Mutational analysis of a nanobody designed against an Acroporidae protein

The target was Golgi-associated plant pathogenesis-related protein 1-like isoform X1 from Acroporidae, possibly a single domain of it.

Target sequence: MHTLDTFLPLTAFIVFQRAFIGEATLSFKEQCLKWHNDYRSIHQAPTVTWNDAIAADAEVWATYLADNNVFEHATNLGQLDQGENLYLVSVQPTEPCTDATKAFYEEIKDYNFDQPGFSSKTGHFTQVVWKSTRQIGAANKTRADGQFVVVVRYSPPGNVNSGNYFKDNVLPSQDWQAPTDSGVAQISYKIASVVFSFVFSFVWL

Starting nanobody, numbered sequentially along the chain: QLQLVESGGGLVQAGGSMRLSCAASRNIGFGLMGWHRQAPGKQRELVAKILVTATNYADSVKGRFTISRDNTKNTVYLQMNSLKVEDTAVYYCAALDLLSLKSYWGQGTQVTVSS

Predicted starting complex, target first:
Amino acid sequence: MHTLDTFLPLTAFIVFQRAFIGEATLSFKEQCLKWHNDYRSIHQAPTVTWNDAIAADAEVWATYLADNNVFEHATNLGQLDQGENLYLVSVQPTEPCTDATKAFYEEIKDYNFDQPGFSSKTGHFTQVVWKSTRQIGAANKTRADGQFVVVVRYSPPGNVNSGNYFKDNVLPSQDWQAPTDSGVAQISYKIASVVFSFVFSFVWL
Amino acid sequence: QLQLVESGGGLVQAGGSMRLSCAASRNIGFGLMGWHRQAPGKQRELVAKILVTATNYADSVKGRFTISRDNTKNTVYLQMNSLKVEDTAVYYCAALDLLSLKSYWGQGTQVTVSS
């Protein structure tokens, strides 16, 4: 499940540099929020926000997985009212949550929108875009065996496998924006929309 | 960089059929692809889109147009049947790469439906 092997310098805050969005590097939290929210917008799901208590829960579990060289879901997710996505890779990526979220989303290739429901092949994707999920938190750790784990937690949890929940929460795509002129101004406004999401993320810092 | 090249446009009589093709310069596998059109004096509108296997159509073309894709050829098709004069427009292929979130558009192909 290793999809990206690029080395980018990490820089913290370019919140007011709209023209230079492509020069910013994202923190782990910013990576999680950006890629979840970008994918969620494609699927008509509202943005999620970061929750530090959820992130602390993710940290506890990431630490357990790392200390014990195991890869398994937590057993208290129901008690916490949280969903969980797990990502394991042999080498720490440059952008761990970017890579994790893209890997989760790639399961869309196996999802049948004409027969909504749970499958172990698509469960990470459906949780990423789950409409009623509102908050996330995440952590990462290097395991004792050298492997790297990312834990992402979701509240309210997705993947409720009953009734119409999948149909109502895993929506098909919406249209993308057509160019109105040269396309340069449109690209700038799209980048500004992404920067606006980062401004919200920076407020959370 | 992704390039999209449309083909198959031209002149057709009302009631006729036409197939548009759009070839992508690289594999975008599970990307969102589709067709938009712009008639003279009108705004560009979605005609059809496909995401993986899920298809969606504008109401004005349902039952007459079919979108499909062949991932082995990196190509999306628009089969247009029972064409009407109102279908006259420039047809644009579009794609959204779901890993980069970049949008790409073809140059367009003219479809003219004569009465």

All structures and effects on binding described here came from computation rather than measurement.

In round 1, L51->Q in CDR2 and S103->F in CDR3 were together strongly disfavored by the calculation. In the starting design, L51 lay against target I108 and S173, while S103 only grazed target W176. The mutant could not be placed reliably on the target. A polar amide may have suited the I108 surface poorly, or phenylalanine may have been too bulky. The starting design remained the parent.

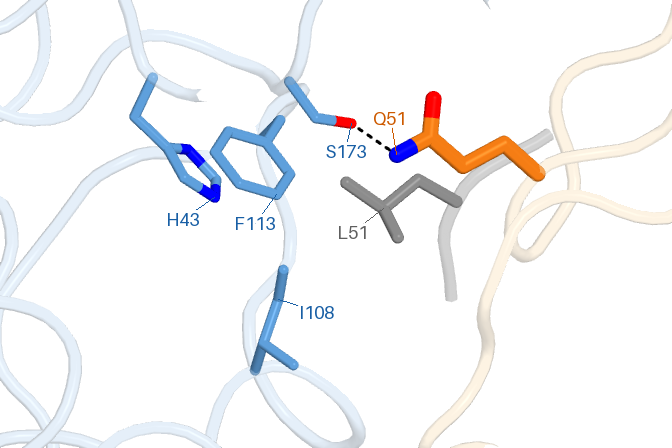
L51->Q near target H43, I108, F113 and S173, with the old side chain in gray, the new one in orange and target residues in blue. Each close-up shows one of several predicted models, with close polar atoms joined by dashes; the text counts only contacts that most of the models share.

Round 2 paired S100->W with L101->D in CDR3 and was computed to be highly unfavorable. S100 had scarcely met target W35, whereas L101 had rested on target W35 and D38. No dependable binding mode emerged. Aspartate would have removed a nonpolar contact and brought negative charge near D38, although the large tryptophan could also have contributed.

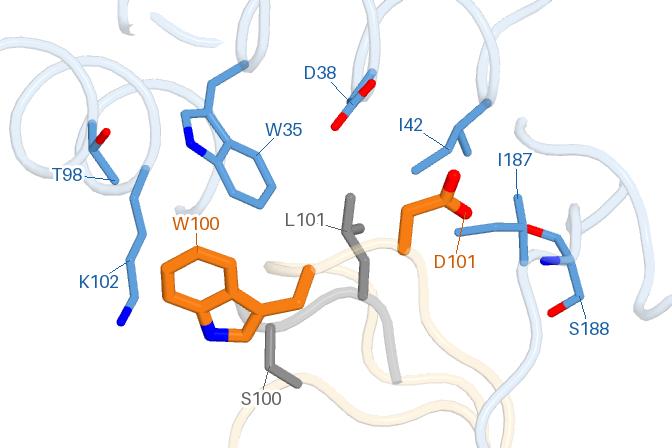
S100->W and L101->D with target W35, D38, I42 and K102.

The calculation favored round 3, which combined T53->D in CDR2 with S103->V in CDR3. T53 had made no consistent contact, but D53 lay against target N112 and F113 and hydrogen-bonded to the backbone of F113 and D114. Carboxylates are good acceptors for backbone amides, which may have offset the nearby negative charge of D114. V103 replaced a marginal contact with target W176 by nonpolar packing against target P179.

Elsewhere, binder K49 and V52 gained contacts with target W176 and F113, respectively, and binder W105 formed a hydrogen bond to the P179 backbone. Binder F30 lost contact with target E106 and I108. The contributions of the two mutations were not separated, and both passed into the new parent.

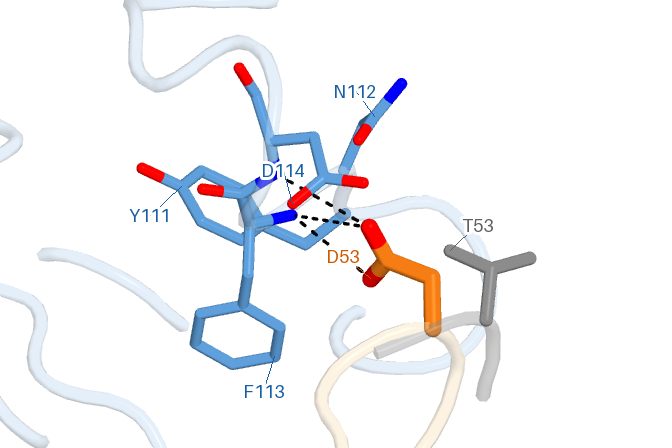
T53->D beside target Y111, N112, F113 and D114.

In round 4, L101->V in CDR3 was strongly disfavored. The leucine had covered the helical target residues W35 and D38, and the mutant had no well-defined position on the target. Because valine is also hydrophobic, the result suggested that the site needed the reach or shape of leucine.

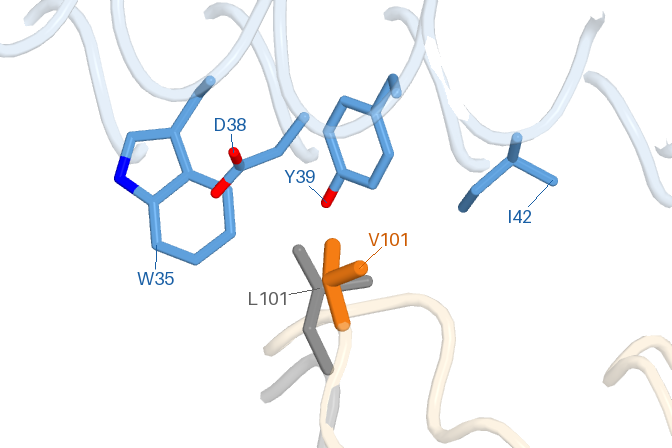
L101->V with target W35, D38, Y39 and I42.

Round 5 introduced L96->P in CDR3, which was computed to be very unfavorable. L96 had packed against target W176, and the mutant yielded no trustworthy complex. Proline offers less nonpolar reach and restricts the backbone, so it may have both weakened this contact and distorted the loop.

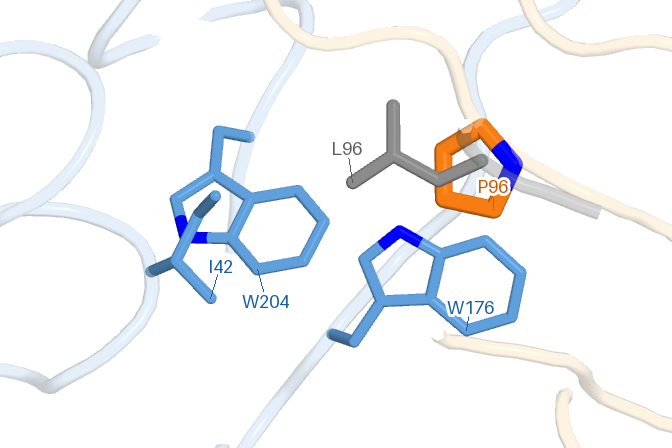
L96->P laid onto the parent's pose, with target I42, W176 and W204.

The CDR2 mutations V52->G and D53->T, tested in round 6, were heavily disfavored. In the parent, V52 contacted target I108 and F113, and D53 bonded to the backbone of target F113 and D114. The mutant's placement was uncertain. Glycine removed a hydrophobic side chain and the reversion removed the carboxylate, so two neighboring holds on the target were probably weakened at once.

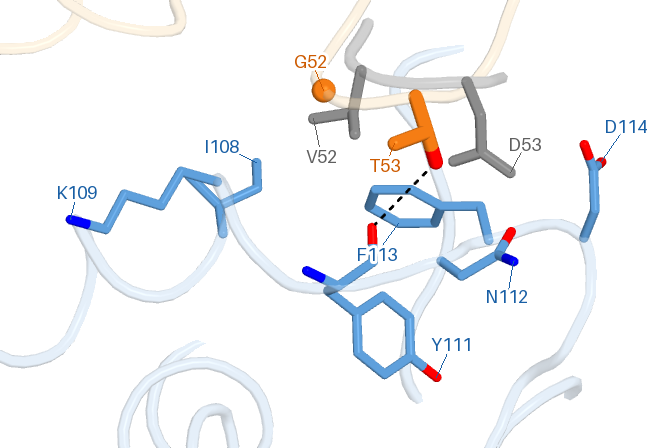
V52->G and D53->T with target I108, K109, N112, F113 and D114.

For L51->Y in CDR2, the sole mutation of round 7, the computed effect was sharply unfavorable. The leucine had sat against target I108, and no reliable arrangement was found with tyrosine. The larger, rigid ring and its hydroxyl may not have fitted a space suited to an aliphatic side chain.

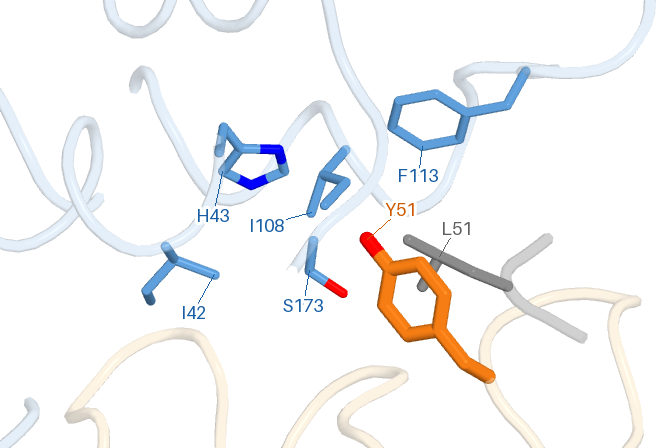
L51->Y among target I42, H43, I108, F113 and S173.

Round 8 tested K49->L in CDR2, and the calculation strongly disfavored it. K49 had lain along target Q174 and W176, while the mutant's contacts could not be assigned with confidence. In the starting design this lysine had also bonded to the target S173 backbone and formed a salt bridge with D175, suggesting that this polar loop preferred a long side chain able to donate hydrogen bonds.

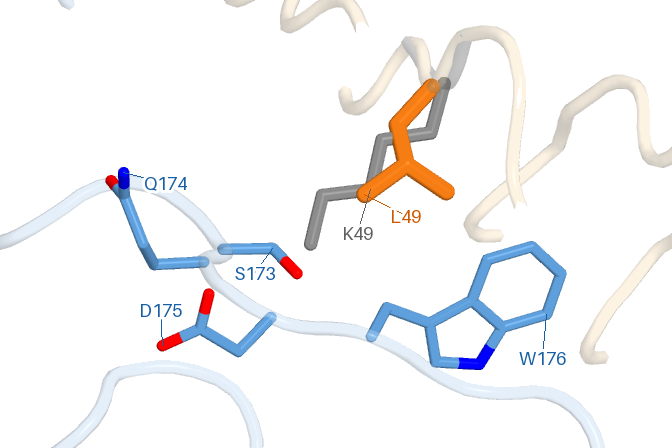
K49->L superimposed on the parent's pose, with target S173, Q174, D175 and W176.

In round 9, D53->L in CDR2 with L96->F in CDR3 was computed to be far less favorable than the parent. No credible binding geometry resulted. Leucine could not have reproduced the side-chain hydrogen bonds from D53 to the target F113 and D114 backbone, and phenylalanine may have crowded target W176 where L96 had fitted. Either could have accounted for the loss.

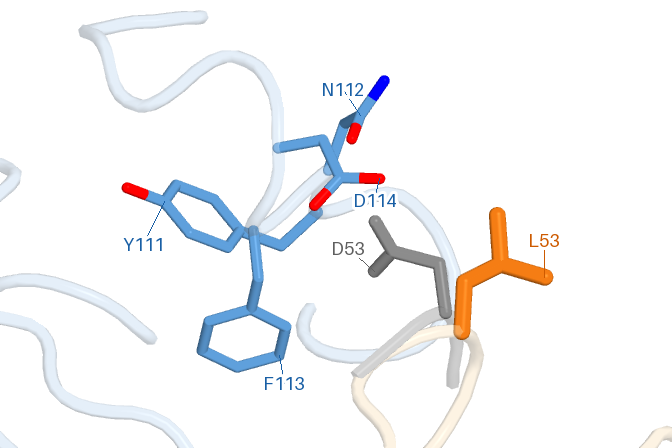
D53->L laid onto the parent's pose, with target Y111, N112, F113 and D114.

Round 10 made two CDR1 mutations, G29->N and G34->V, and was favored by the calculation. Neither glycine had contacted the target consistently. N29 did not either, and V34 only brushed target W176. Binder F30 regained target E106 and binder L96 reached target I42, while binder K49 lost its packing against W176. Replacing glycines may have steadied the nanobody, but contacts at the mutated sites did not explain the gain. The double mutant became the parent.

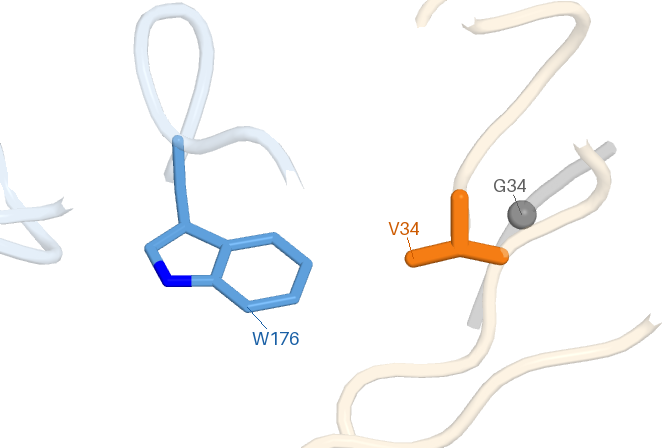
G34->V with target W176.

N56->T in CDR2 was computed to be favorable in round 11. Both side chains made only glancing contact with target Q174, and binder H36 lost a contact with target A178. The contacts therefore offered no clear reason for the improvement. T56 was carried forward in the parent.

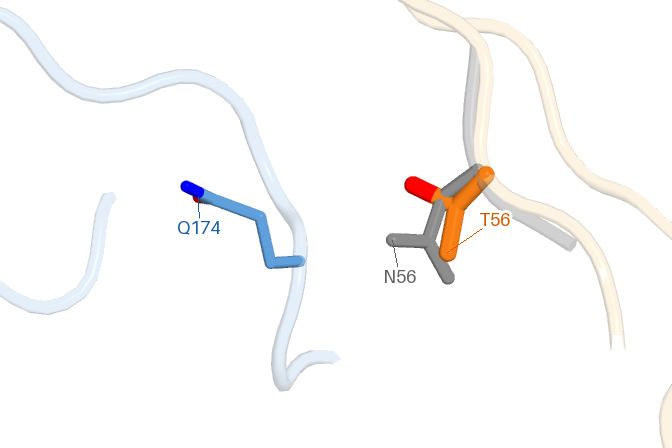
N56->T with target Q174.

In round 12, the combination of L32->Y in CDR1 and L51->Y in CDR2 was strongly disfavored. L32 had leaned on target W176, and L51 by then nestled against target I108, F113 and P172. The mutant could not be positioned with any certainty. Since L51->Y alone had been highly unfavorable in round 7, the result said little about tyrosine at position 32.

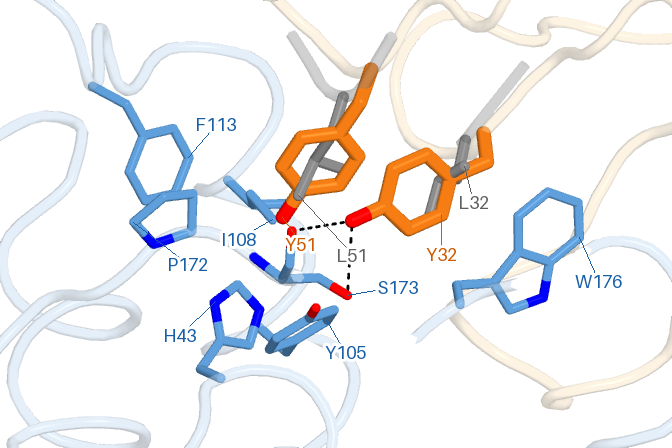
L32->Y and L51->Y with target Y105, I108, F113, P172 and W176.

Round 13 brought L99->I and V103->W into CDR3, with a very unfavorable computed outcome. L99 had touched target E106 and hydrogen-bonded through its backbone to target K102, while V103 had met target P179. The modelled complex was unreliable. Isoleucine branches close to the backbone and might have disturbed that hydrogen bond, or tryptophan might have been too large beside P179.

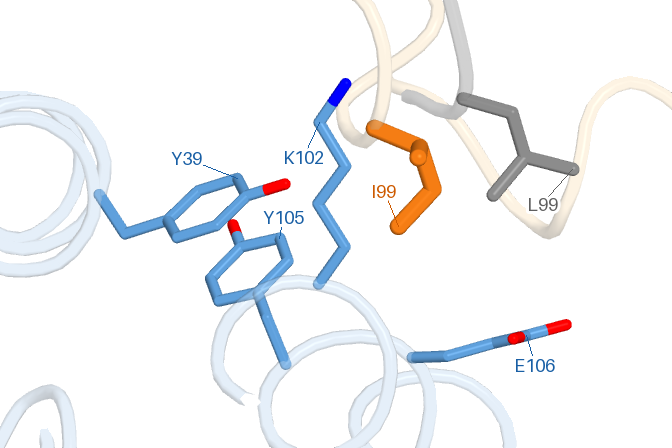
L99->I with target Y39, K102, Y105 and E106.

L51->Q and V52->H, made together in CDR2 in round 14, were heavily disfavored by the calculation. Both parent residues had contacted target I108 and F113, with L51 also reaching P172. The mutant lacked a convincing binding mode. Two more polar side chains were probably a poor match for this hydrophobic patch, though their individual effects were unresolved.

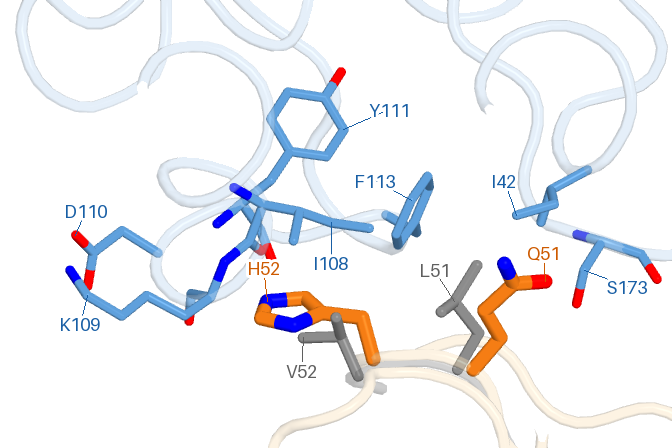
L51->Q and V52->H overlaid on the parent's pose, with target I108, K109, Y111, F113 and S173.

In round 15, V52->I in CDR2 was computed to be strongly unfavorable. Isoleucine kept the valine's contacts with target I108 and F113 and added target K109. Binder V34 gained packing against target W176, while binder A54 lost target P172. The extra carbon may have shifted CDR2, but these modest changes did not explain so large a penalty.

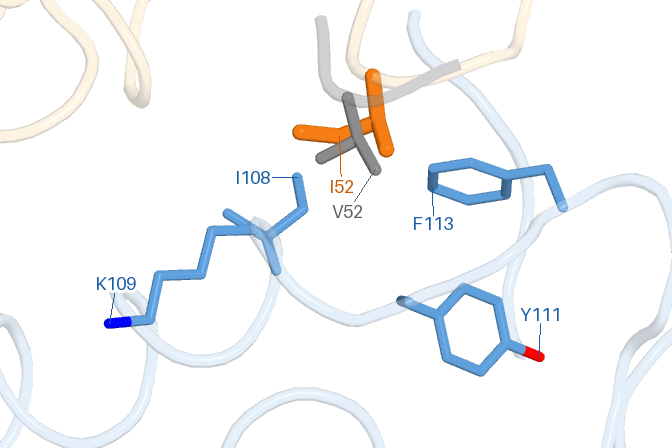
V52->I with target I108, K109, Y111 and F113.

The best design was the parent from round 11, carrying G29->N, G34->V, T53->D, N56->T and S103->V. The calculation strongly favored it over the starting nanobody, and its interface was predicted with confidence.

Final sequence: QLQLVESGGGLVQAGGSMRLSCAASRNINFGLMVWHRQAPGKQRELVAKILVDATTYADSVKGRFTISRDNTKNTVYLQMNSLKVEDTAVYYCAALDLLSLKVYWGQGTQVTVSS

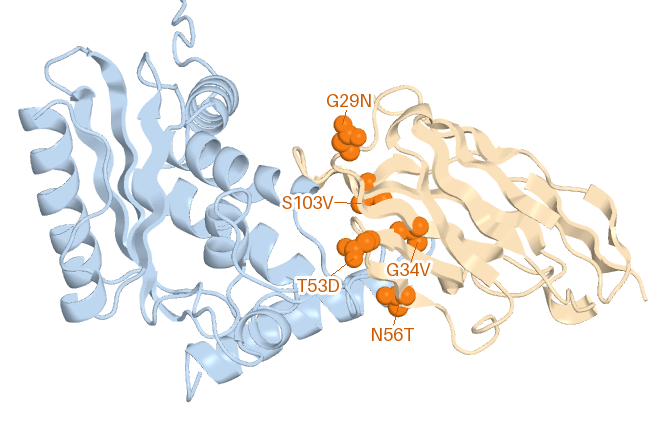
The whole final complex, with the target in pale blue, the binder in pale orange and side chains that differ from the start as orange spheres.

Overall, the predictions favored a binder that met this target with closely sized aliphatic side chains. In CDR2, L51 and V52 covered target I108 and F113, with A54 against F113 and P172. Binder L32 and L96 contacted target W176. Along the target helices, binder L101 lay against W35, D38 and Y39, while binder L98 and L99 packed against Y105 and E106 and used their backbones to bond to Y39 and K102. Binder F30 met target E106 and K109, and binder V103 and W105 engaged the target loop at A178 and P179.

The favored polar contacts addressed target backbone: lysine at binder position 49 for S173, Q174 and W176, and aspartate at binder position 53 for F113 and D114. The predictions also favored T56 and the N29 and V34 pair, despite their scant contact with the target. Single mutations argued against leucine at 49, tyrosine at 51, isoleucine at 52, proline at 96 and valine at 101, so even conservative changes in size carried a large predicted cost. Paired mutations suggested, less firmly, avoiding polar or charged residues at 51, 52 and 101 and large aromatic rings at 103.